The target was the U6 snRNA-associated Sm-like protein LSm8 from Neocallimastigaceae: MANLQDYVDQHISVITNDGRVIIGVLKGYDQATNIILEHSVERIFRPTEGVESSELGLHIIRGDNIAIVGQIDVEEDESIDWSLVQANPILPVNYNLK

The starting binder was an antibody Fv: VH: EVQLQQSGPELVKPGASVKISCKTSGYTSTSYKMYWVKQSLGKSLEWIGGNFVDLGVLTYKQFFKGKATLTVDKSSSTAYMELRSLTSEDSAVYYCARWDFTDSIDYFFWGQGTSVTVSS VL: DIVMTQSQKFMSTSVGDRVSVTCKSSQNIYNDLAWYQQKPGQSPKALIYSASNRYSGVPDHFTGSGSGTDFTLTISNVQSADLAEYFCQQYFNAPLTFGGGTKLEIK

Co-folded model of the target and the binder:
């Protein structure tokens, strides 16, 4: 997560260490890399059903729970019919890997 | 030890304004996430809003927009809430609270409360 | 806004009993829930964070459990000093909303 400043006011995707996928507009961050998202939505992946979206609104993600942050291509993201996407949920990060 | 010291009780007339201070002392994380809570007699706690200075966000519960104004003087570690156009429905105890998190622990520190009485 | 519901406003118990205070959220908040004790004339005191983790100095007869939408604060071996009101608070999303409270009365 070098240089979160470039992501401020951008639509980002966050994958948490416990496997959640959260989409939102990055409004701020602090020195510990805690972030706050506006208009955030959690995407819940299910193997036999389409993606469920849960609106979170104004949501803080703890820096120690962030695995991946990436900027979203909003045009491409909006072109996907998430109700047709079936996939396994992301498993929690395993800290025991060698 | 972290302590939040609020300003003293207020007895005010309808239509007036009041500004409550909340000073943090003791060593804490660099996080500065302050929020305010209203507790009317015999009622639950109501979240008024938060000034999360270190995250660059100021937010209010919709009902309190226009009623409350939250500010922070970070150099003195003092948060403020101004309540305007007071009515008897604003009579309550008001708390400041600080939300800090360190090493995956969520700390919630509370001030002692400031009683505001709006009398006719 | 996330609505937090404590269905029992009053509970009556005796010293030595086991009592459970319940709290339900209107949506999944995972484990982002705190429990508070408030004695008359005092500010709320945090007992539990992350649904089940006791703060240092909180007596071990307070136990938090649950996740998702259903949460419980269990007070085992109730003592007279436990006379208080108990609140849950979610800190999953702003506004950080509270349950209506449960007053514990001790016979």
């Amino acid at each position: 997560m070098a240089n979160l400043q470039d992501y401020v006011d951008q639509h980002i995707s966050v994958i948490t260490n416990d496997g959640r996928v959260i989409i939102g507009v990055l409004k701020g961050y602090d020195q510990a890399t805690n972030i706050i998202l506006e208009h955030s939505v959690e995407r819940i992946f299910r193997p036999t059903e389409g993606v469920e979206s849960s609106e979170l609104g104004l949501h803080i993600i703890r820096g120690d729970n962030i695995a991946i942050v990436g900027q979203i291509d909003v045009e491409e993201d909006e072109s996907i019919d998430w109700s047709l996407v079936q996939a396994n949920p992301i498993l929690p990060v395993n800290y025991n890997l060698k | 030890e972290v302590q939040l010291q609020q300003s003293g009780p207020e007895l005010v007339k309808p239509g007036a304004s009041v500004k409550i201070s909340c000073k943090t002392s003791g060593y804490t994380s660099t996080s500065y996430k302050m929020y305010w809570v209203k507790q009317s007699l015999g009622k639950s706690l109501e979240w008024i809003g938060g000034n999360f200075v270190d995250l660059g966000v100021l937010t209010y519960k919709q009902f309190f927009k226009g009623k409350a104004t939250l500010t922070v003087d970070k150099s003195s570690s003092t948060a403020y809430m101004e309540l305007r156009s007071l009515t008897s429905e604003d009579s309550a105890v008001y708390y400041c609270a600080r939300w800090d998190f360190t090493d995956s622990i969520d700390y919630f520190f509370w001030g002692q409360g400031t009683s505001v009485t709006v009398s006719s | 806004d996330i609505v937090m519901t404590q269905s029992q406003k009053f509970m009556s118990t005796s010293v030595g009993d086991r009592v459970s205070v319940t709290c339900k959220s209107s949506q999944n908040i995972y484990n982002d829930l705190a429990w508070y004790q408030q004695k008359p004339g005092q500010s709320p005191k945090a007992l539990i964070y992350s649904a089940s983790n006791r703060y240092s100095g909180v007596p071990d007869h307070f136990t938090g459990s649950g996740s998702g939408t259903d949460f419980t604060l269990t007070i085992s071996n109730v003592q007279s000093a436990d006379l208080a009101e108990y609140f849950c608070q979610q800190y999953f999303n702003a506004p950080l909303t509270f349950g209506g409270g449960t007053k514990l009365e001790i016979k």

The site lay mostly on target strands. It combined hydrophobic side chains (I36, L56, L58, I60) with polar and charged ones (R20, D30, N34, E42, H59, R62, D64). Binder residues are labelled heavy or light and numbered sequentially along each chain, and unlabelled residues belong to the target. All structures and binding outcomes here came from computation, not measurement. Each design was built on the best so far, called the working design.

## Design 1

Heavy F52V and heavy F101S replaced two rings, the first resting on I60, the second on N34, I60 and R62. The pair was predicted to worsen binding greatly and was dropped. No reliable pose emerged. The smaller side chains probably left I60 poorly covered, though neither could be blamed alone.

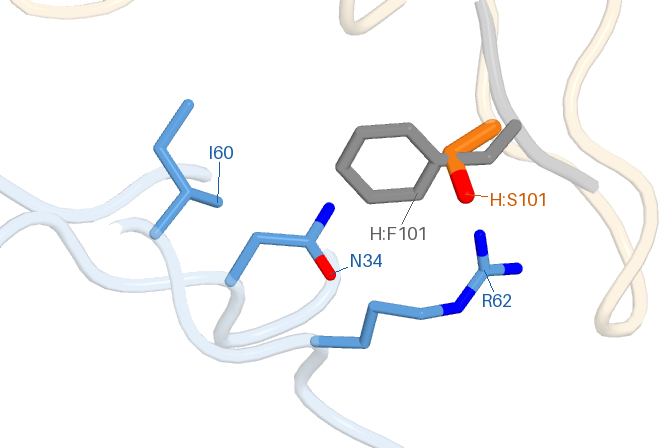
Heavy F101S laid onto the earlier pose near N34, I60 and R62, with the old side chain gray, the new one orange and target residues blue. Dashes in these pictures mark polar contacts in a single prediction; the description keeps to bonds found in a majority of the models.

## Design 2

Heavy K33L replaced a lysine salt-bridged to D30, and light Y30H a tyrosine that lay against R20 and hydrogen-bonded to E42. Together they strengthened predicted binding and entered the working design. Heavy L33 made no steady contact, and light H30 only grazed R20 and E42. However, heavy S31 gained hydrogen bonds to D30 and N34, heavy F52 reached I36, and heavy D54 no longer held its negative charge near D30. The benefit may therefore have been indirect.

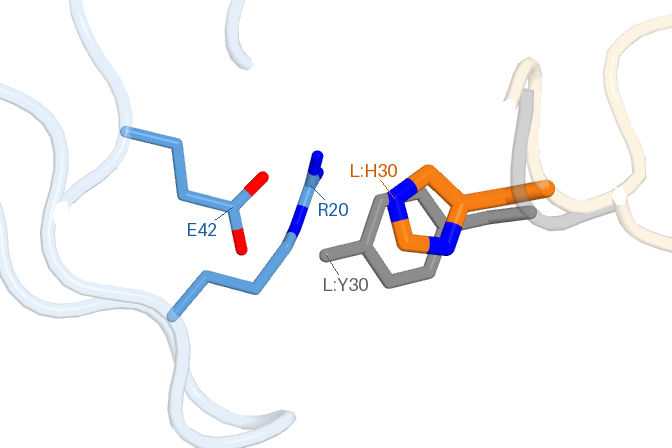
Light Y30H beside R20 and E42.

## Design 3

Heavy S31F replaced the serine bonded to D30 and N34. Heavy F101A replaced the residue that covered N34 and I60 and made a backbone hydrogen bond to R62. Against the working design, modelled binding was far weaker. The pose shifted, with heavy F31 resting on D30 and heavy A101 holding no steady contact. Lost hydrogen bonds and lost packing could both have contributed.

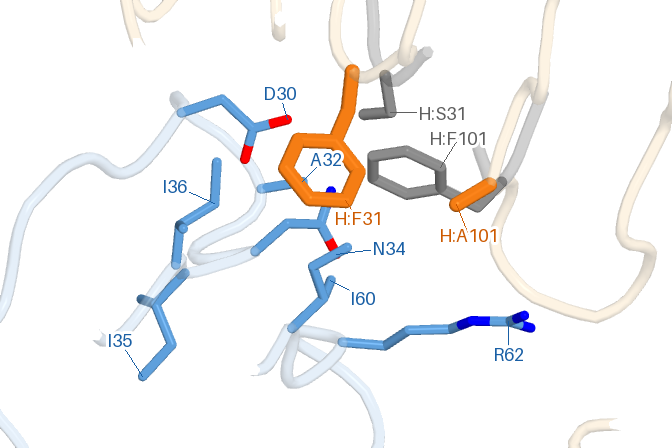
Heavy S31F and heavy F101A with D30, N34, I60 and R62.

## Design 4

Heavy T59D changed a threonine lying against L58, and heavy W99N a tryptophan that had no steady target contact at this stage. Prediction placed the pair far below the working design. Heavy D59 still met L58 and heavy N99 stayed unengaged, but hydrogen bonds from heavy S31 to N34 and heavy F101 to R62 disappeared. A charge beside leucine may have been costly, or the tryptophan may have supported the binding loops.

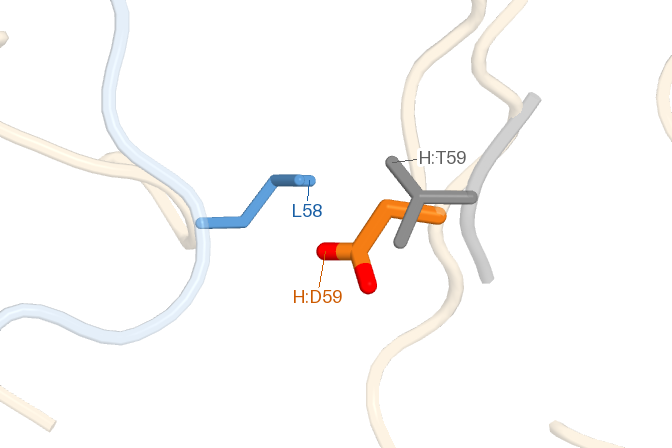
Heavy T59D beside L58.

## Design 5

Heavy S31D altered the hydrogen-bond partner of D30 and N34, and heavy F101G the ring over N34 and I60. These replacements were computed to worsen binding greatly. In a shifted pose, heavy D31 only brushed D30 and Q31, and heavy G101 brushed Q31 and A32. Aspartate plausibly repelled D30, while glycine offered no side chain for packing.

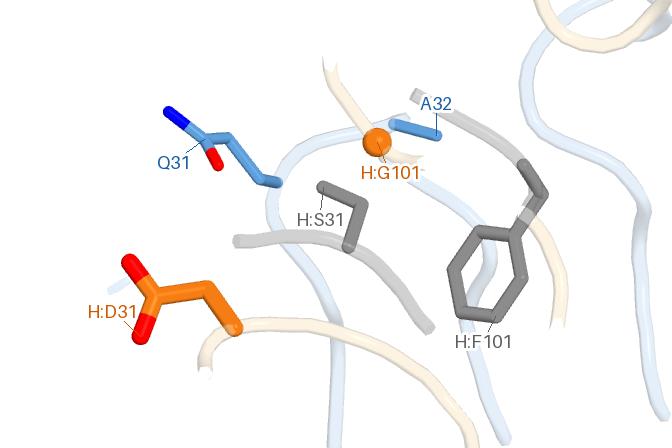
Heavy S31D and heavy F101G near Q31 and A32, with the old binder laid onto the new pose.

## Design 6

Heavy F52I replaced a ring touching I36 and I60, and heavy L55I a leucine touching Y29, D30, N34 and I36. The pair sharply weakened predicted binding. The complex could not be modelled with confidence. Both positions had stayed hydrophobic, which suggested that shape mattered too: isoleucine branches close to the backbone and fills space differently.

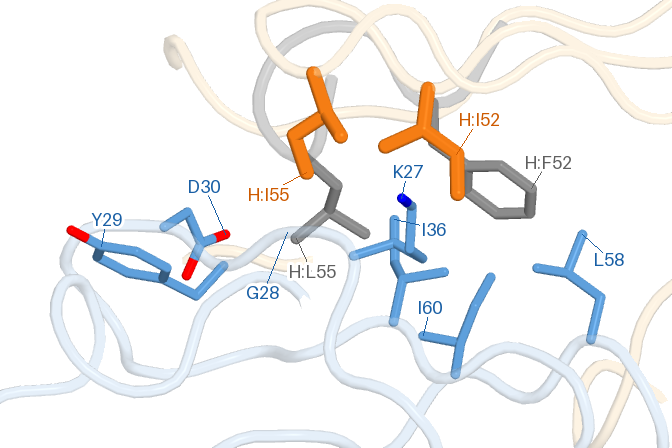
Heavy F52I and heavy L55I with Y29, D30, I36 and I60.

## Design 7

Light H30R replaced the histidine grazing R20 and E42. Light F92Q replaced a residue that lay on L56 and H59, with a backbone hydrogen bond to H59. Compared with the working design, predicted binding was stronger, and both were kept. Light R30 formed a salt bridge with E42 and leaned on R20 despite their like charges. Light Q92 retained the L56 contact and backbone bond, while heavy W99 regained a contact with I60. The salt bridge was a plausible source of the gain, but was not tested alone.

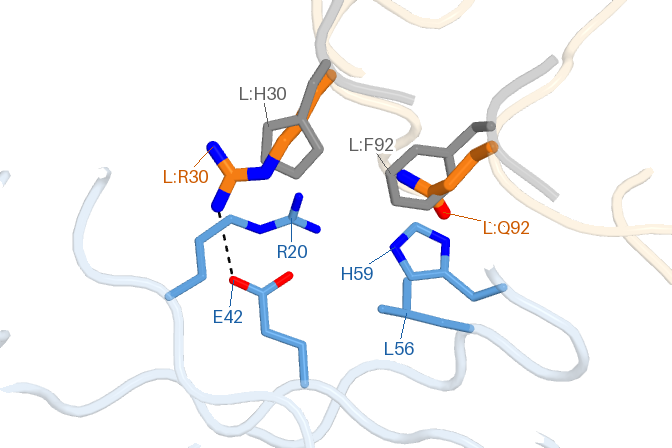
Light H30R and light F92Q with R20, E42, L56 and H59.

## Design 8

Light N93L and light A94S changed residues that touched L56 and L58, respectively, and hydrogen-bonded to their backbones. The calculation put this design far below the working design. It yielded no trustworthy pose. Leucine's side chain cannot hydrogen-bond and serine is more polar than alanine, so either might have disturbed pairing with this strand.

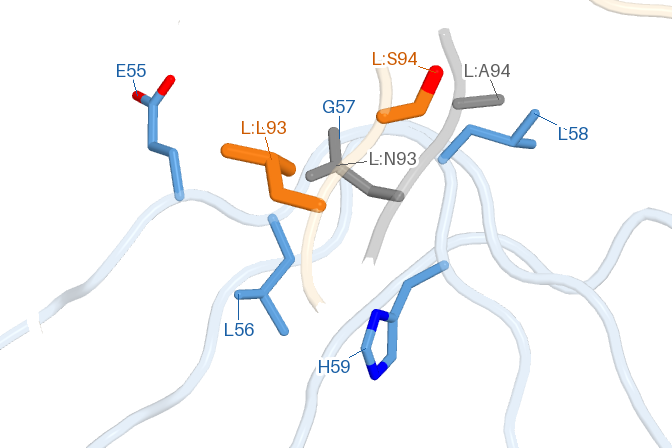
Light N93L and light A94S along E55 to H59.

## Design 9

Heavy L55F replaced the leucine on Y29, D30, N34 and I36, and light P95L a proline without steady target contact. The pair was predicted to improve binding and was carried forward. Heavy F55 kept those partners and added G28 and I35, while light L95 only skimmed L58. Heavy L33 also reached I60, and light N93 bonded to the L58 backbone. The broader ring probably covered its patch more fully.

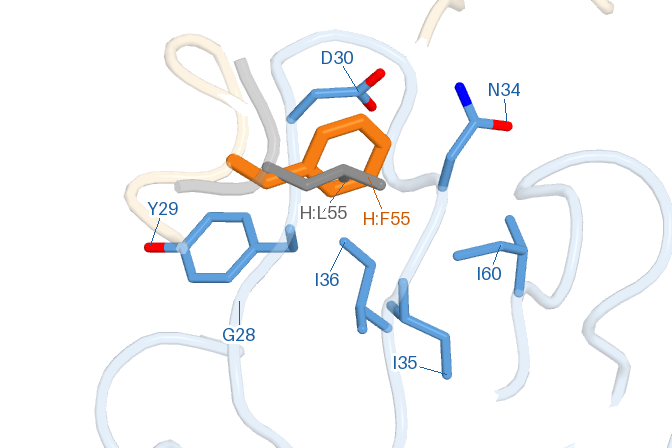
Heavy L55F with G28, Y29, D30, N34, I35 and I36.

## Design 10

Heavy T30S changed a residue at the fringe of D30. Light N93Q lengthened one that touched L56 and G57 and bonded to the L58 backbone. Together they left predicted binding about unchanged, and neither was kept. Heavy S30 remained peripheral, while light Q93 touched L56 and bonded to the E55 backbone. One hydrogen bond apparently stood in for another.

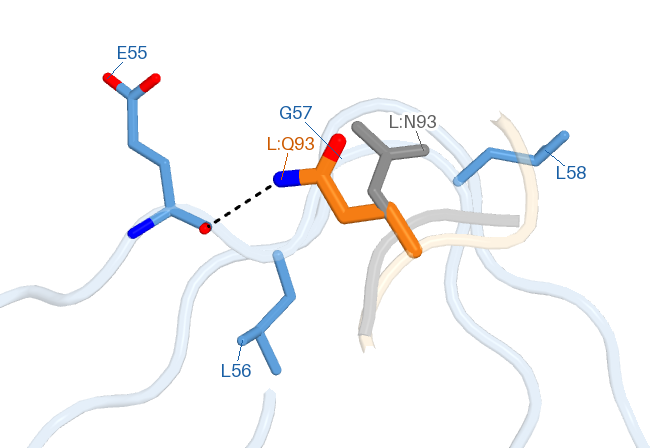
Light N93Q along E55 to L58.

## Design 11

Heavy D54S replaced a residue in faint contact with Y29 and D30, and light L95S one in faint contact with L58. Modelled binding was roughly equivalent to that of the working design, which stayed in place. Both serines made the same marginal contacts. Leucine thus seemed dispensable at light 95, hinting that heavy F55 had mattered more in design 9.

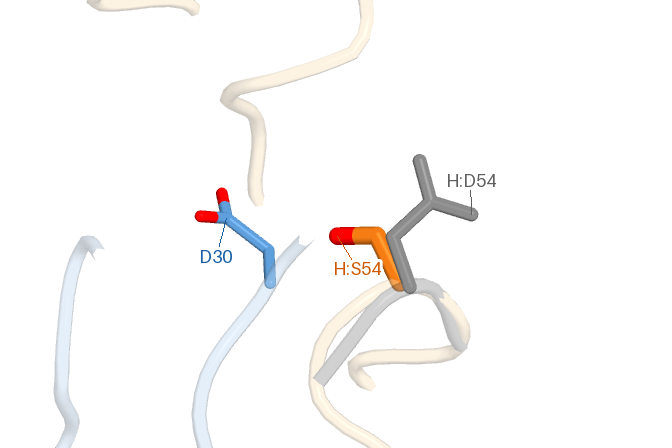
Heavy D54S beside D30.

## Design 12

Heavy F55R replaced the ring spanning G28 to D30 and N34 to I36, and heavy F101D the ring on N34 and I60. Prediction ranked the pair far below the working design. No dependable pose was found. Although D30 and R62 offered opposite charges nearby, losing both rings and burying charged groups probably cost too much.

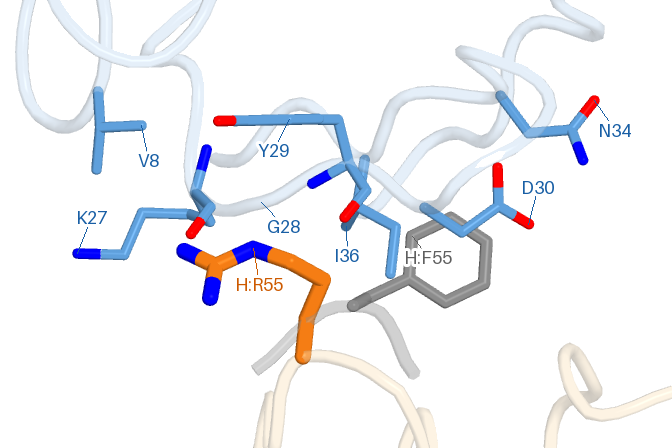
Heavy F55R laid onto the earlier pose near Y29, D30, N34 and I36.

## Design 13

Heavy S104T changed a serine hydrogen-bonded to R62, and light N93L the asparagine engaging L56, G57 and the L58 backbone. These replacements were predicted to worsen binding. Heavy T104 had no steady contact. Light L93 lay against L56, L58 and H59 without the hydrogen bond, and light Q92 lost its hold on L56 and H59. The new packing apparently did not repay the lost polar contacts.

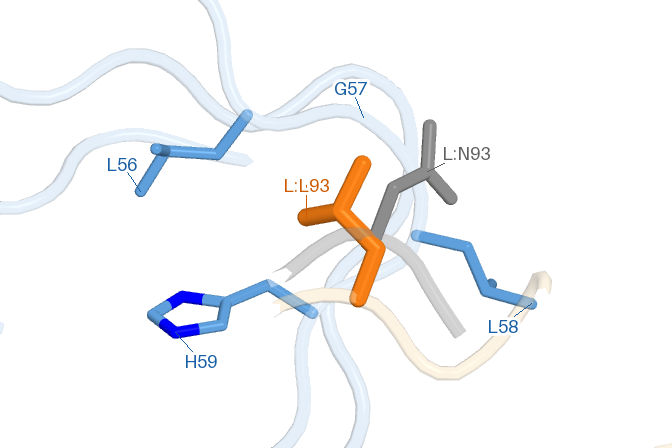
Light N93L along L56 to H59.

## Design 14

Heavy F55L replaced the ring over G28 to D30 and N34 to I36, and light Q92R the glutamine contacting L56 and H59. The pair greatly weakened computed binding. Heavy L55 no longer reached G28 or I35. Light R92 kept its predecessor's contacts and formed a salt bridge with E42, but sat near the positive R20. Reduced packing, crowded positive charges, or both could have been responsible.

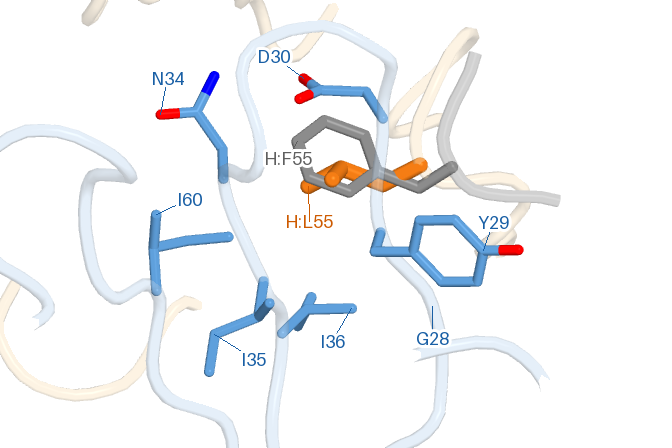
Heavy F55L with G28, Y29, D30, N34, I35 and I36.

## Design 15

Heavy S31N changed the serine bonded to N34, and heavy F55Q the ring covering the patch around Y29 and I36. Relative to the working design, predicted binding was weaker. Heavy N31 preserved the N34 bond. Heavy Q55 hydrogen-bonded to D30 and, backbone to backbone, to Y29, but no longer covered G28, N34 or I35. Those bonds seemed a poor exchange for aromatic packing.

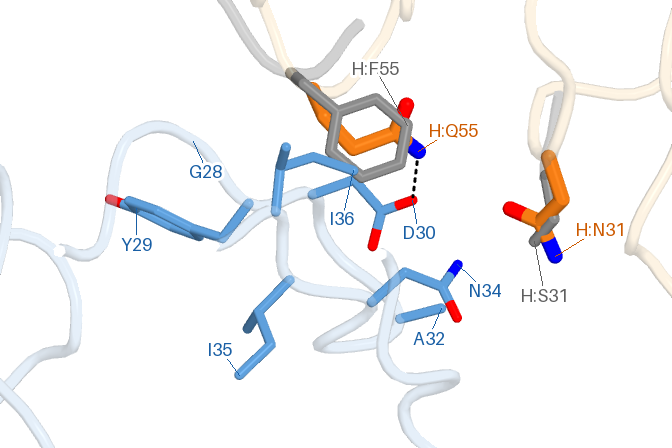
Heavy S31N and heavy F55Q with Y29, D30, N34 and I36.

## The resulting binder

Design 9 was the overall best, with a confidently modelled interface and far better predicted binding than the start. It carried heavy K33L and L55F, and light Y30R, F92Q and P95L.

Its sequence was: VH: EVQLQQSGPELVKPGASVKISCKTSGYTSTSYLMYWVKQSLGKSLEWIGGNFVDFGVLTYKQFFKGKATLTVDKSSSTAYMELRSLTSEDSAVYYCARWDFTDSIDYFFWGQGTSVTVSS VL: DIVMTQSQKFMSTSVGDRVSVTCKSSQNIRNDLAWYQQKPGQSPKALIYSASNRYSGVPDHFTGSGSGTDFTLTISNVQSADLAEYFCQQYQNALLTFGGGTKLEIK

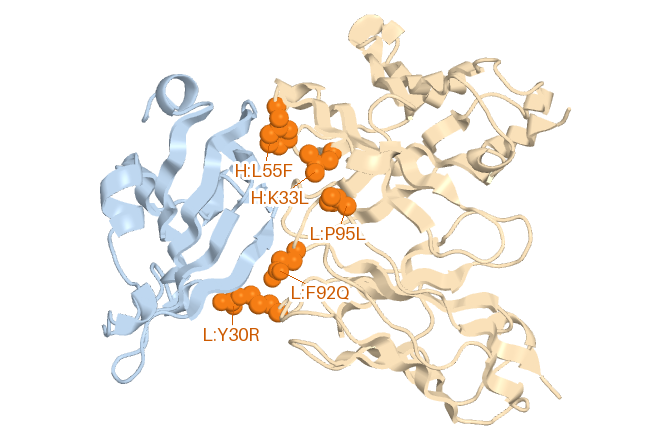
The final complex, with the target pale blue, the binder pale orange and side chains differing from the start as orange spheres.

Because replacements came in pairs, preferences at single positions remained inferences. On the heavy chain, the predictions favored aromatic cover: heavy F55 across G28 to D30 and N34 to I36, heavy F52 on I36, heavy F101 on N34 and I60, and heavy W99 on I60, joined there by heavy L33. Small polar residues supplied hydrogen bonds, from heavy 31 to N34 and from heavy S104 to R62.

On the light chain, they favored hydrogen bonding along E55 to H59, through the backbones of light Q92 and light A94 and an amide side chain at light 93. Light R30 rested on R20, although its E42 salt bridge did not persist in the final model. Heavy 30, heavy 54 and light 95 tolerated serine.

The predictions disfavored designs that traded the heavy-chain rings for smaller or charged residues, put leucine at light 93, introduced aspartate beside D30 or L58, or brought a second binder arginine near R20.